# Antibody variants at a strand-and-loop surface of ribosomal protein L24

This site on the 50S ribosomal protein L24 from Flavobacteriales posed a problem of mixed chemistry. Its strands and loops placed isoleucine, leucine and methionine among lysines and glutamates, so an antibody had to cover nonpolar surface while accommodating charges of both signs. All structures and binding effects described here were computed, not measured, and may be in error.

Target sequence: MSTIIIGNIHENIKCESFKDPETGRIRVRPLKGQGLPTNLLIECSSKERMAHLEGTKFITENVKVCKKTDGRVYLRAKDQKITKIM

Starting antibody Fv: VH: QVQLQQSGPRLVRPSQTLSLTCAISGDSITNEDFAWSWIRQSPSRGLEWLGRTHYYILWSNDYAVSVKSRITVNPDTSRNQFTLQLNSVTPEDTALYYCARLDIVFAFLDIWGQGTLVTVSS VL: QSALTQPASVSGSPGQSITISCTGTSSDVGFGNLVSWYQQHPDKAPKVLLYEVSKRASGVSSRFSGSKSGNTASLTISGLQAEDQADYHCSSFTKSATLVFGGGTKLTVL

Backbone model:
């Protein structure tokens, strides 16, 4: 069962880049099957996610469940770091 | 249910190109959840990953540093198969060659072909 | 010259537990928990036992367990049985998006 709790840390989350159809920007989302909704965005290094093709797979050391002032939930990668794995 | 069937020549002369084919049944080579890989095994070096191809929007390839200048892995969607081409072989390329399917979410090789022993010799 | 170091051989008697180590670097085993273990019987292709350090592949007995500390992963086989006699290989993804293997360990059941 996947429960999203603000402030929780999730270790070694694998993720992928994709092109946001509304804005055209490259965003990052968790891969399925890791206990996180795949519609959450991962805040991470703009330089690193832009250095690779759309669909590149990465891993984070961890992500923290965060909430913006407008109420939107997102994930924050530790040190803004993602590392390409595929 | 998913099976990988290997084929190709078993004797290759030095300086020639080693070519092997892996046919996929029970799954599609364009299944985005999996990558398609080549591994070889020799008594002196054990298992050695050579490279993979993966379809997501476009094909992407990754290769081991030790063979990157000589290797190509080519998907063939019409035949649902993929090939290994290793150029300029030497006797050190003599090995048992496997193809295998990689689960990209969990990063392990879940289905392997039976293996093809390739000898590189004069 | 394998990228990951495993003992060349290990032995045990039926019913015992044995542990096989796999040592790498911070760029592979110490990176991301992307370690897997494979069993290989003579003249057969390898078969996955564990992935992500400790998760068992489908159909794999709970006698097989895995752990990692720093740059060393371990496979433990409890309740050793004759059919466990095989070669065991560890693997890890690297920070360079490659896959590396250990040199393999021959397990003999005496």
């Amino acid at each position: 069962m996947s429960t999203i709790i603000i402030g929780n840390i999730h270790e070694n989350i694998k993720c992928e880049s994709f092109k946001d159809p509304e804005t055209g920007r490259i965003r990052v989302r968790p891969l399925k099957g890791q206990g996180l909704p795949t519609n959450l965005l991962i805040e991470c290094s703009s330089k690193e996610r832009m250095a690779h093709l759309e669909g590149t797979k990465f891993i984070t050391e961890n992500v923290k469940v965060c909430k913006k002032t407008d109420g939107r939930v997102y994930l924050r990668a530790k040190d803004q770091k993602i590392t390409k794995i595929m | 249910q998913v099976q990988l069937q290997q084929s190709g020549p078993r004797l290759v002369r030095p300086s020639q190109t080693l070519s092997l084919t892996c046919a996929i049944s029970g799954d599609s080579i364009t299944n985005e959840d999996f990558a398609w890989s080549w591994i070889r095994q020799s008594p002196s070096r054990g298992l050695e990953w050579l490279g993979r191809t993966h379809y997501y929007i476009l094909w992407s390839n990754d290769y081991a540093v030790s063979v990157k200048s000589r290797i190509t892995v080519n998907p063939d969607t019409s035949r649902n198969q993929f090939t290994l081409q290793l150029n300029s072989v030497t006797p050190e390329d003599t090995a048992l060659y496997y193809c295998a399917r990689l689960d990209i979410v969990f990063a392990f090789l879940d289905i392997w072909g039976q293996g093809t022993l390739v000898t590189v010799s004069s | 010259q394998s990228a990951l170091t495993q003992p060349a051989s290990v032995s045990g008697s039926p019913g015992q537990s044995i542990t096989i180590s796999c040592t790498g670097t911070s760029s592979d085993v110490g990176f991301g928990n992307l370690v897997s273990w494979y069993q290989q019987h003579p003249d057969k292709a390898p078969k996955v036992l564990l992935y992500e350090v400790s998760k068992r592949a489908s159909g794999v007995s709970s006698r097989f367990s895995g752990s990692k500390s720093g740059n060393t992963a371990s496979l433990t086989i409890s309740g050793l049985q004759a059919e466990d006699q095989a070669d065991y290989h560890c693997s890890s993804f690297t920070k360079s998006a490659t896959l590396v293997f250990g040199g393999g360990t021959k397990l003999t059941v005496l």

Residues were numbered sequentially along each chain, not by an antibody scheme. Each mutant was made from the best design up to that point, termed the parent, and compared with it.

## The starting interface

Light-chain F31, L34, F93 and A97 and heavy-chain L102 and I104 gathered around the patch formed by target I59, T83, I85 and M86, where heavy-chain R52 hydrogen-bonded to the I85 backbone. Heavy-chain Y56 and I57 lay against target G55 and E54, respectively. Salt bridges joined heavy-chain D33 to target K32, heavy-chain D62 to target K84, and light-chain E52 to target K14.

## CDR-L3, CDR-H2 and CDR-L2

The light-chain A97F mutant, in CDR-L3, underperformed the parent in silico by a wide margin. Alanine had rested against target I85, whereas the phenylalanine mutant could not be placed reliably on the target. A ring was probably too bulky for the space beside this strand.

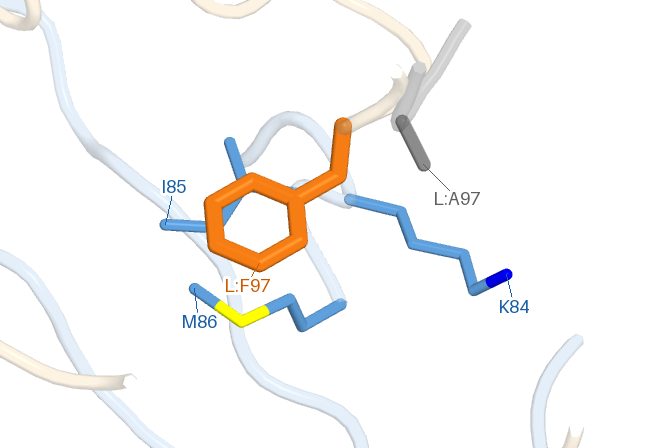
Light-chain A97F is overlaid on the parent's pose, with the old side chain in gray, the new one in orange, and target K84, I85 and M86 in blue. Only one of the repeated predictions is pictured each time, with dashes for its possible hydrogen bonds; the discussion ignores those that don't recur across predictions.

Heavy-chain L58R, in CDR-H2, strengthened predicted binding and was carried forward. Leucine had made no consistent contact, but arginine lay against target L53 and hydrogen-bonded to the backbone of target E54. Its long aliphatic stem and hydrogen-donating tip appeared to suit this loop. Heavy-chain Y56 also gained a hydrogen bond to target E16 and packing against E16 and K57, while heavy-chain D62 lost its salt bridge and heavy-chain L102 lost contact with target M86.

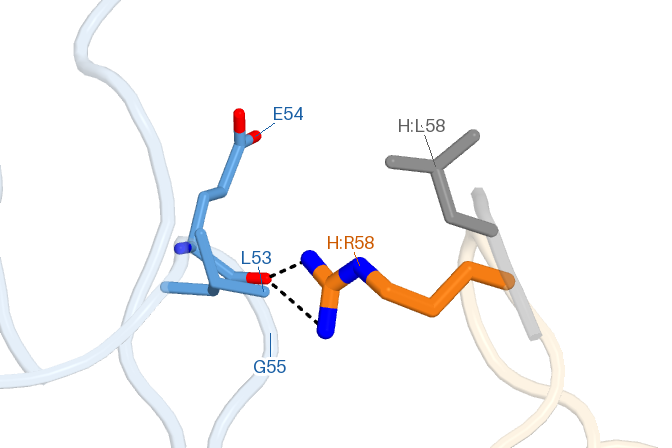
Heavy-chain L58R is shown beside target L53, E54 and G55.

With light-chain E52Q, in CDR-L2, predicted binding was far weaker. The glutamate had formed a salt bridge with target K14, and the mutant yielded no dependable model of the complex. Because glutamine has nearly the same shape, loss of the negative charge was the likely cause.

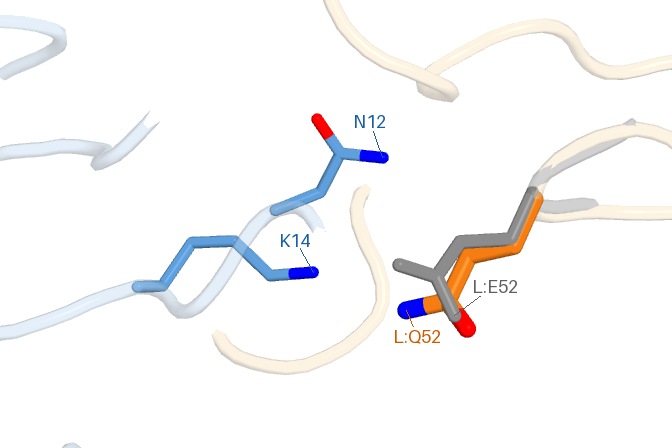
Light-chain E52Q is superimposed on the parent's pose near target N12 and K14.

Light-chain A97G outperformed the parent in silico and was retained alongside heavy-chain L58R. Alanine had packed against target I85, which glycine only grazed, so the contacts did not explain the gain. Taken with the phenylalanine result, it suggested a cramped position, or a loop that benefited from glycine's backbone freedom.

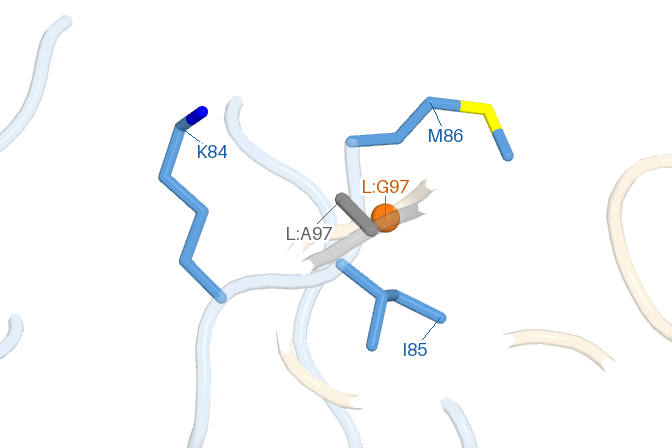
Light-chain A97G appears with target K84, I85 and M86.

## Around target G55 and the C-terminal strand

Heavy-chain Y56L, in CDR-H2, greatly weakened predicted binding. Tyrosine had hydrogen-bonded to target E16 and R29 while lying against E16, G55 and K57. With leucine, the binding orientation became uncertain, plausibly because a purely nonpolar side chain offered these charged neighbors no polar partner.

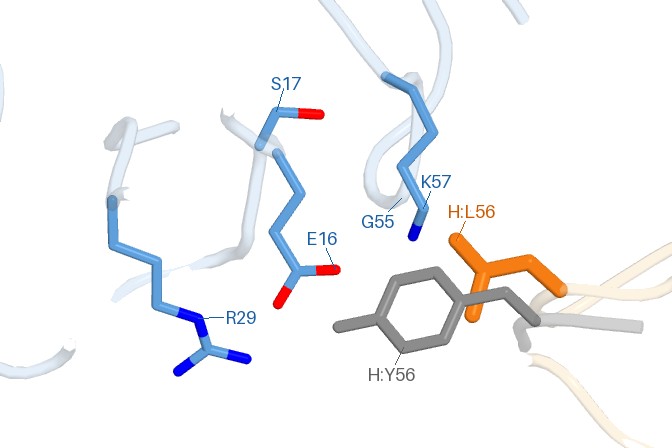
Heavy-chain Y56L is shown among target E16, R29, G55 and K57.

In CDR-L1, the light-chain F31N mutant fell far below the parent in silico. The phenylalanine had covered target I59, T83 and I85, and no trustworthy pose emerged with asparagine. A small polar amide was presumably a poor match for this largely hydrophobic patch.

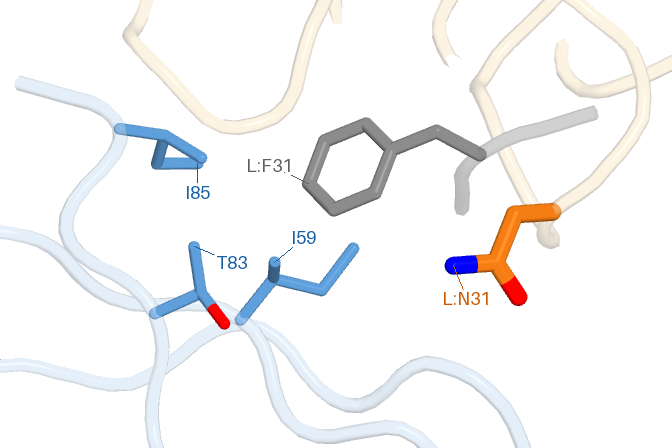
Light-chain F31N is laid onto the parent's pose beside target I59, T83 and I85.

Predicted binding was weaker with light-chain K95Q, in CDR-L3. Lysine and glutamine both merely brushed target T83 and K84. The mutation removed a positive charge, but the direct contacts gave no reason for the decline.

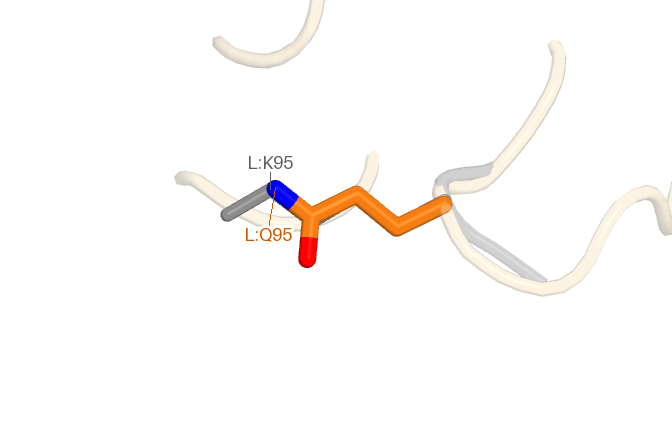
Light-chain K95Q is shown with no target residue near enough to be drawn.

The heavy-chain R58I mutant markedly underperformed in silico. Arginine's hydrogen bond to the target E54 backbone disappeared, and its packing against target L53 dwindled to a glancing contact. Heavy-chain Y56 also lost its hydrogen bond to target E16 and its packing against K57. Since leucine and isoleucine both trailed arginine, reach and hydrogen bonding seemed to matter more here than hydrophobicity.

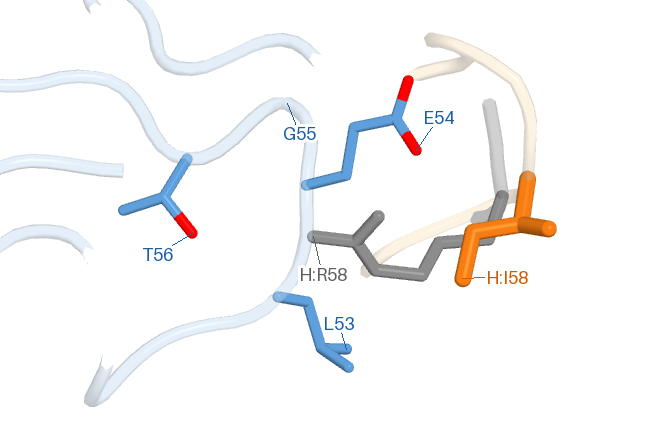
Heavy-chain R58I appears next to target L53, E54, G55 and T56.

Light-chain F31R gave much weaker predicted binding. Where the ring had lain across target I59, T83 and I85, arginine left the complex without a well-defined arrangement. Its charge would be costly to bury against isoleucines, an inference consistent with the asparagine result.

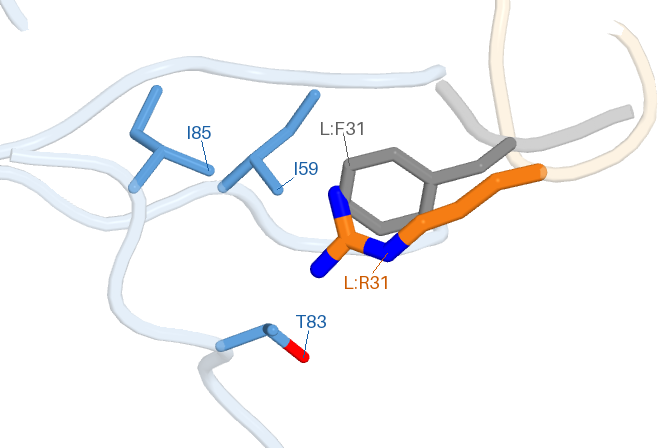
Light-chain F31R is overlaid on the parent's pose with target I59, T83 and I85.

The light-chain F31L mutant performed about as well as the parent in silico and was not carried forward. Leucine only skimmed target I59, T83 and I85, while light-chain N33 gained a hydrogen bond to target K14. Nonpolar character therefore seemed more important than aromaticity, although the new bond may have offset looser packing.

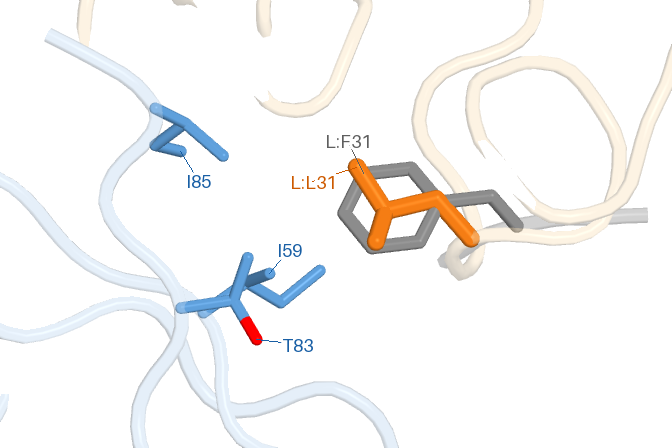
Light-chain F31L is shown facing target I59, T83 and I85.

## The CDR-H2 surface

Heavy-chain R52K sharply reduced predicted binding. In this parent, the arginine lay against target M86, whereas the lysine mutant could not be positioned with confidence. Positive charge alone was apparently insufficient, which pointed to a role for the flat guanidinium group or arginine's greater reach.

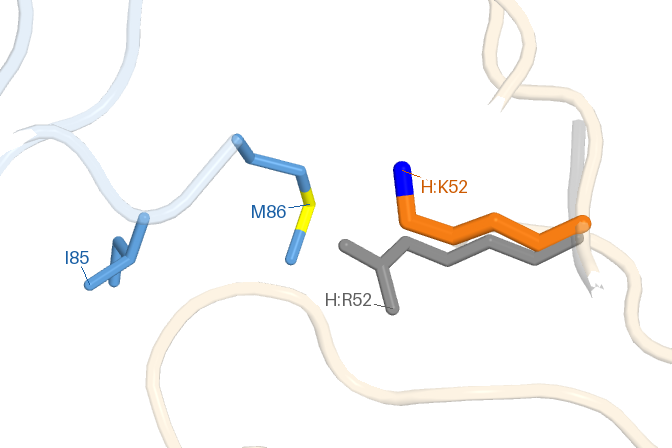
Heavy-chain R52K is superimposed on the parent's pose near target I85 and M86.

For heavy-chain I57H, computed binding was far weaker than the parent's. Histidine replaced isoleucine's packing against target E54 with a hydrogen bond to that residue, and heavy-chain Y56 stopped packing against target E16. A hydrogen bond that competes with water may have been poor compensation for the lost packing.

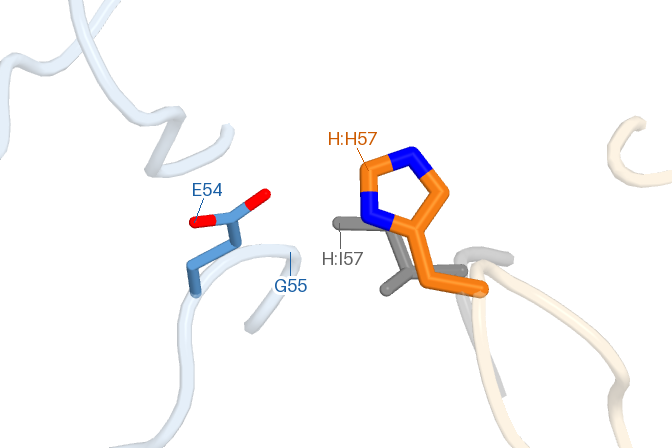
Heavy-chain I57H is drawn with target E54 and G55.

Heavy-chain Y56K left predicted binding essentially unchanged, and the parent kept its tyrosine. Lysine exchanged the ring's packing and hydrogen bonds for a salt bridge with target E16, but came close to the like charges of target R29 and K57. Gains and costs may have balanced. Unlike leucine, both tyrosine and lysine could give target E16 a polar partner.

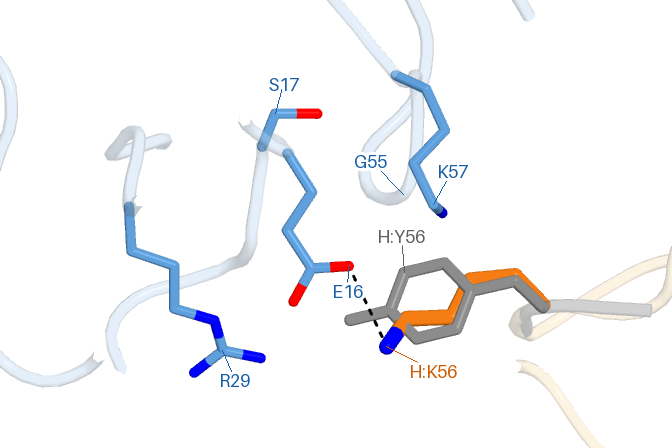
Heavy-chain Y56K appears among target E16, R29, G55 and K57.

The heavy-chain R52S mutant underperformed heavily in silico. Arginine had packed against target M86, but serine held no persistent contact. Heavy-chain Y56 also lost its packing against target K57, and new packing between light-chain F93 and target I85 did not make up the difference. Together with the lysine result, this suggested a need for arginine's particular size and shape.

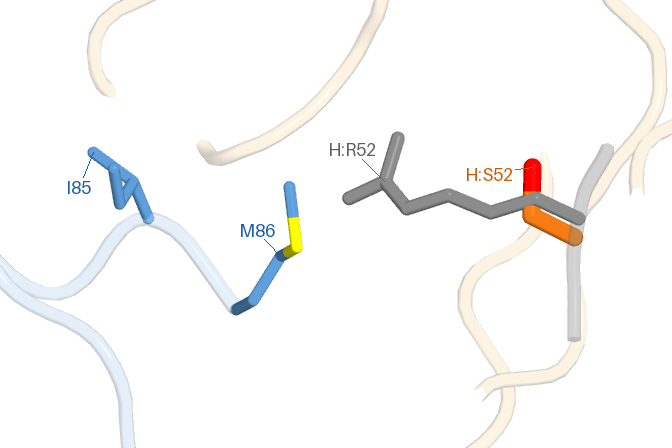
Heavy-chain R52S is shown with target I85 and M86.

## Around target I85, M86 and E54

Light-chain F93Y, in CDR-L3, gave stronger predicted binding and became part of the parent. Tyrosine preserved the packing against target M86, extended it to I85, and hydrogen-bonded to the I85 backbone. The added hydroxyl probably satisfied a polar group on the strand without sacrificing the ring's contact. Elsewhere, heavy-chain H54 and F106 came against target M86 and Q34, respectively, while heavy-chain I104 lost its packing against target K57.

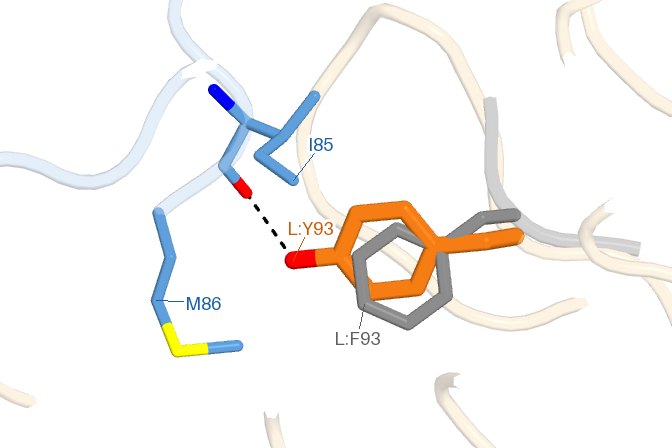
Light-chain F93Y appears beside target I85 and M86.

In CDR-H2, the heavy-chain I57L mutant was roughly level with the parent in silico, so isoleucine stayed. Both isomers packed against target E54. Set beside the histidine result, this implied that aliphatic character mattered more than the position of the branch.

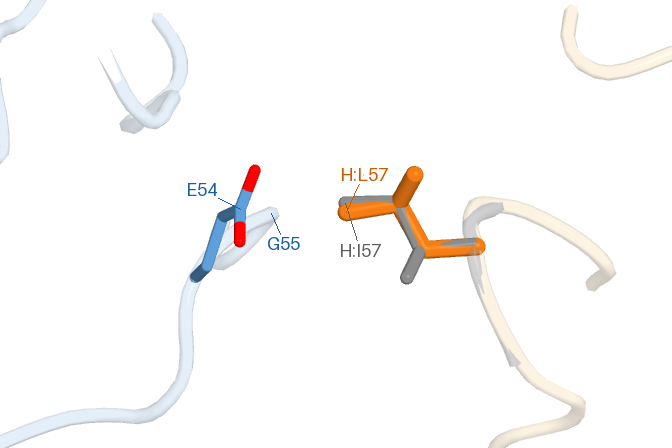
Heavy-chain I57L is shown next to target E54 and G55.

## The CDR-H3 loop

Predicted binding dropped steeply with heavy-chain F106T. Phenylalanine had rested against target Q34, and the threonine mutant had no reliably modelled pose. The small, β-branched residue may have removed useful packing or altered the shape of the loop.

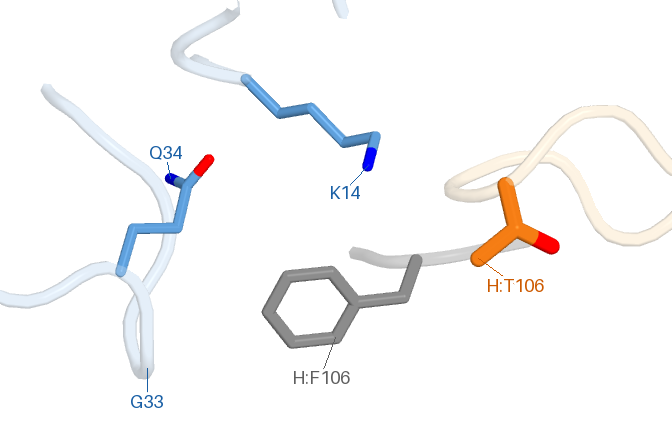
Heavy-chain F106T is drawn with target K14, G33 and Q34.

Heavy-chain A107L outperformed the parent in silico and was kept. Alanine had made no lasting contact, whereas leucine just reached target I85 and M86. It may have filled space beside that hydrophobic patch, although such light contact explained the gain only weakly. Heavy-chain F106 meanwhile lost its packing against target Q34, suggesting that the ring's value did not rest on that contact alone.

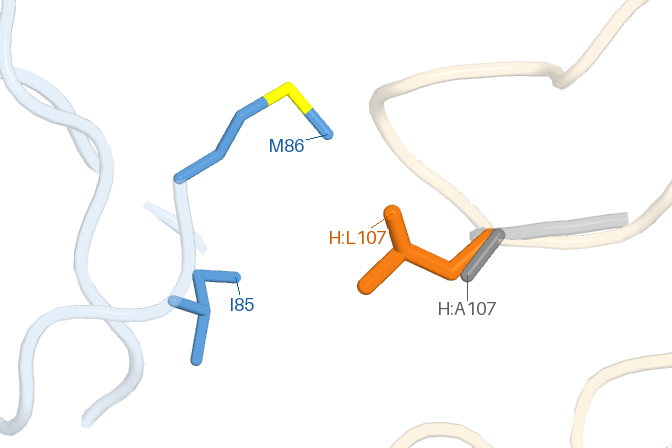
Heavy-chain A107L is shown near target I85 and M86.

## The assembled interface

The best design combined heavy-chain L58R/A107L with light-chain F93Y/A97G. Its predicted binding was far stronger than that of the starting Fv, and its interface was modelled with confidence.

Final antibody Fv: VH: QVQLQQSGPRLVRPSQTLSLTCAISGDSITNEDFAWSWIRQSPSRGLEWLGRTHYYIRWSNDYAVSVKSRITVNPDTSRNQFTLQLNSVTPEDTALYYCARLDIVFLFLDIWGQGTLVTVSS VL: QSALTQPASVSGSPGQSITISCTGTSSDVGFGNLVSWYQQHPDKAPKVLLYEVSKRASGVSSRFSGSKSGNTASLTISGLQAEDQADYHCSSYTKSGTLVFGGGTKLTVL

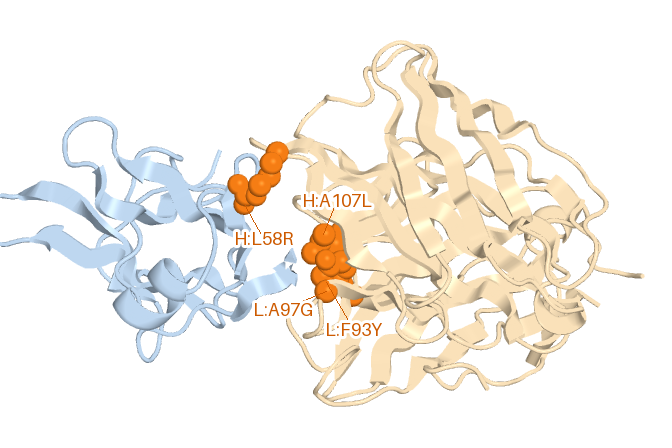
The whole final complex is shown with the target in pale blue, the antibody in pale orange, and the side chains that differ from the start as orange spheres.

Overall, the predictions favored nonpolar cover over target I59, I85 and M86, supported by a hydrogen bond to the target backbone. On the light chain, this meant phenylalanine or leucine at position 31, tyrosine at 93 and glycine at 97. On the heavy chain, R52, H54 and I104 surrounded target M86, with leucine preferred to alanine at 107. Along target L53 to G55, the favored heavy chain had an aliphatic residue at 57, arginine at 58 to reach the backbone, and tyrosine or lysine at 56 to engage target E16.

Target K14 was best served by a negative charge at light-chain position 52. The final model also paired heavy-chain D33 with target K32, and heavy-chain V105 made a backbone hydrogen bond to target K14 while packing against L31 and Q34, although neither antibody position was varied.

On the light chain, the predictions disfavored bulk at 97, polar or charged residues at 31, and neutralization of E52 or K95. On the heavy chain, they disfavored replacing R52 even with lysine, purely aliphatic residues at 56 or 58, histidine at 57, and threonine in place of the ring at 106.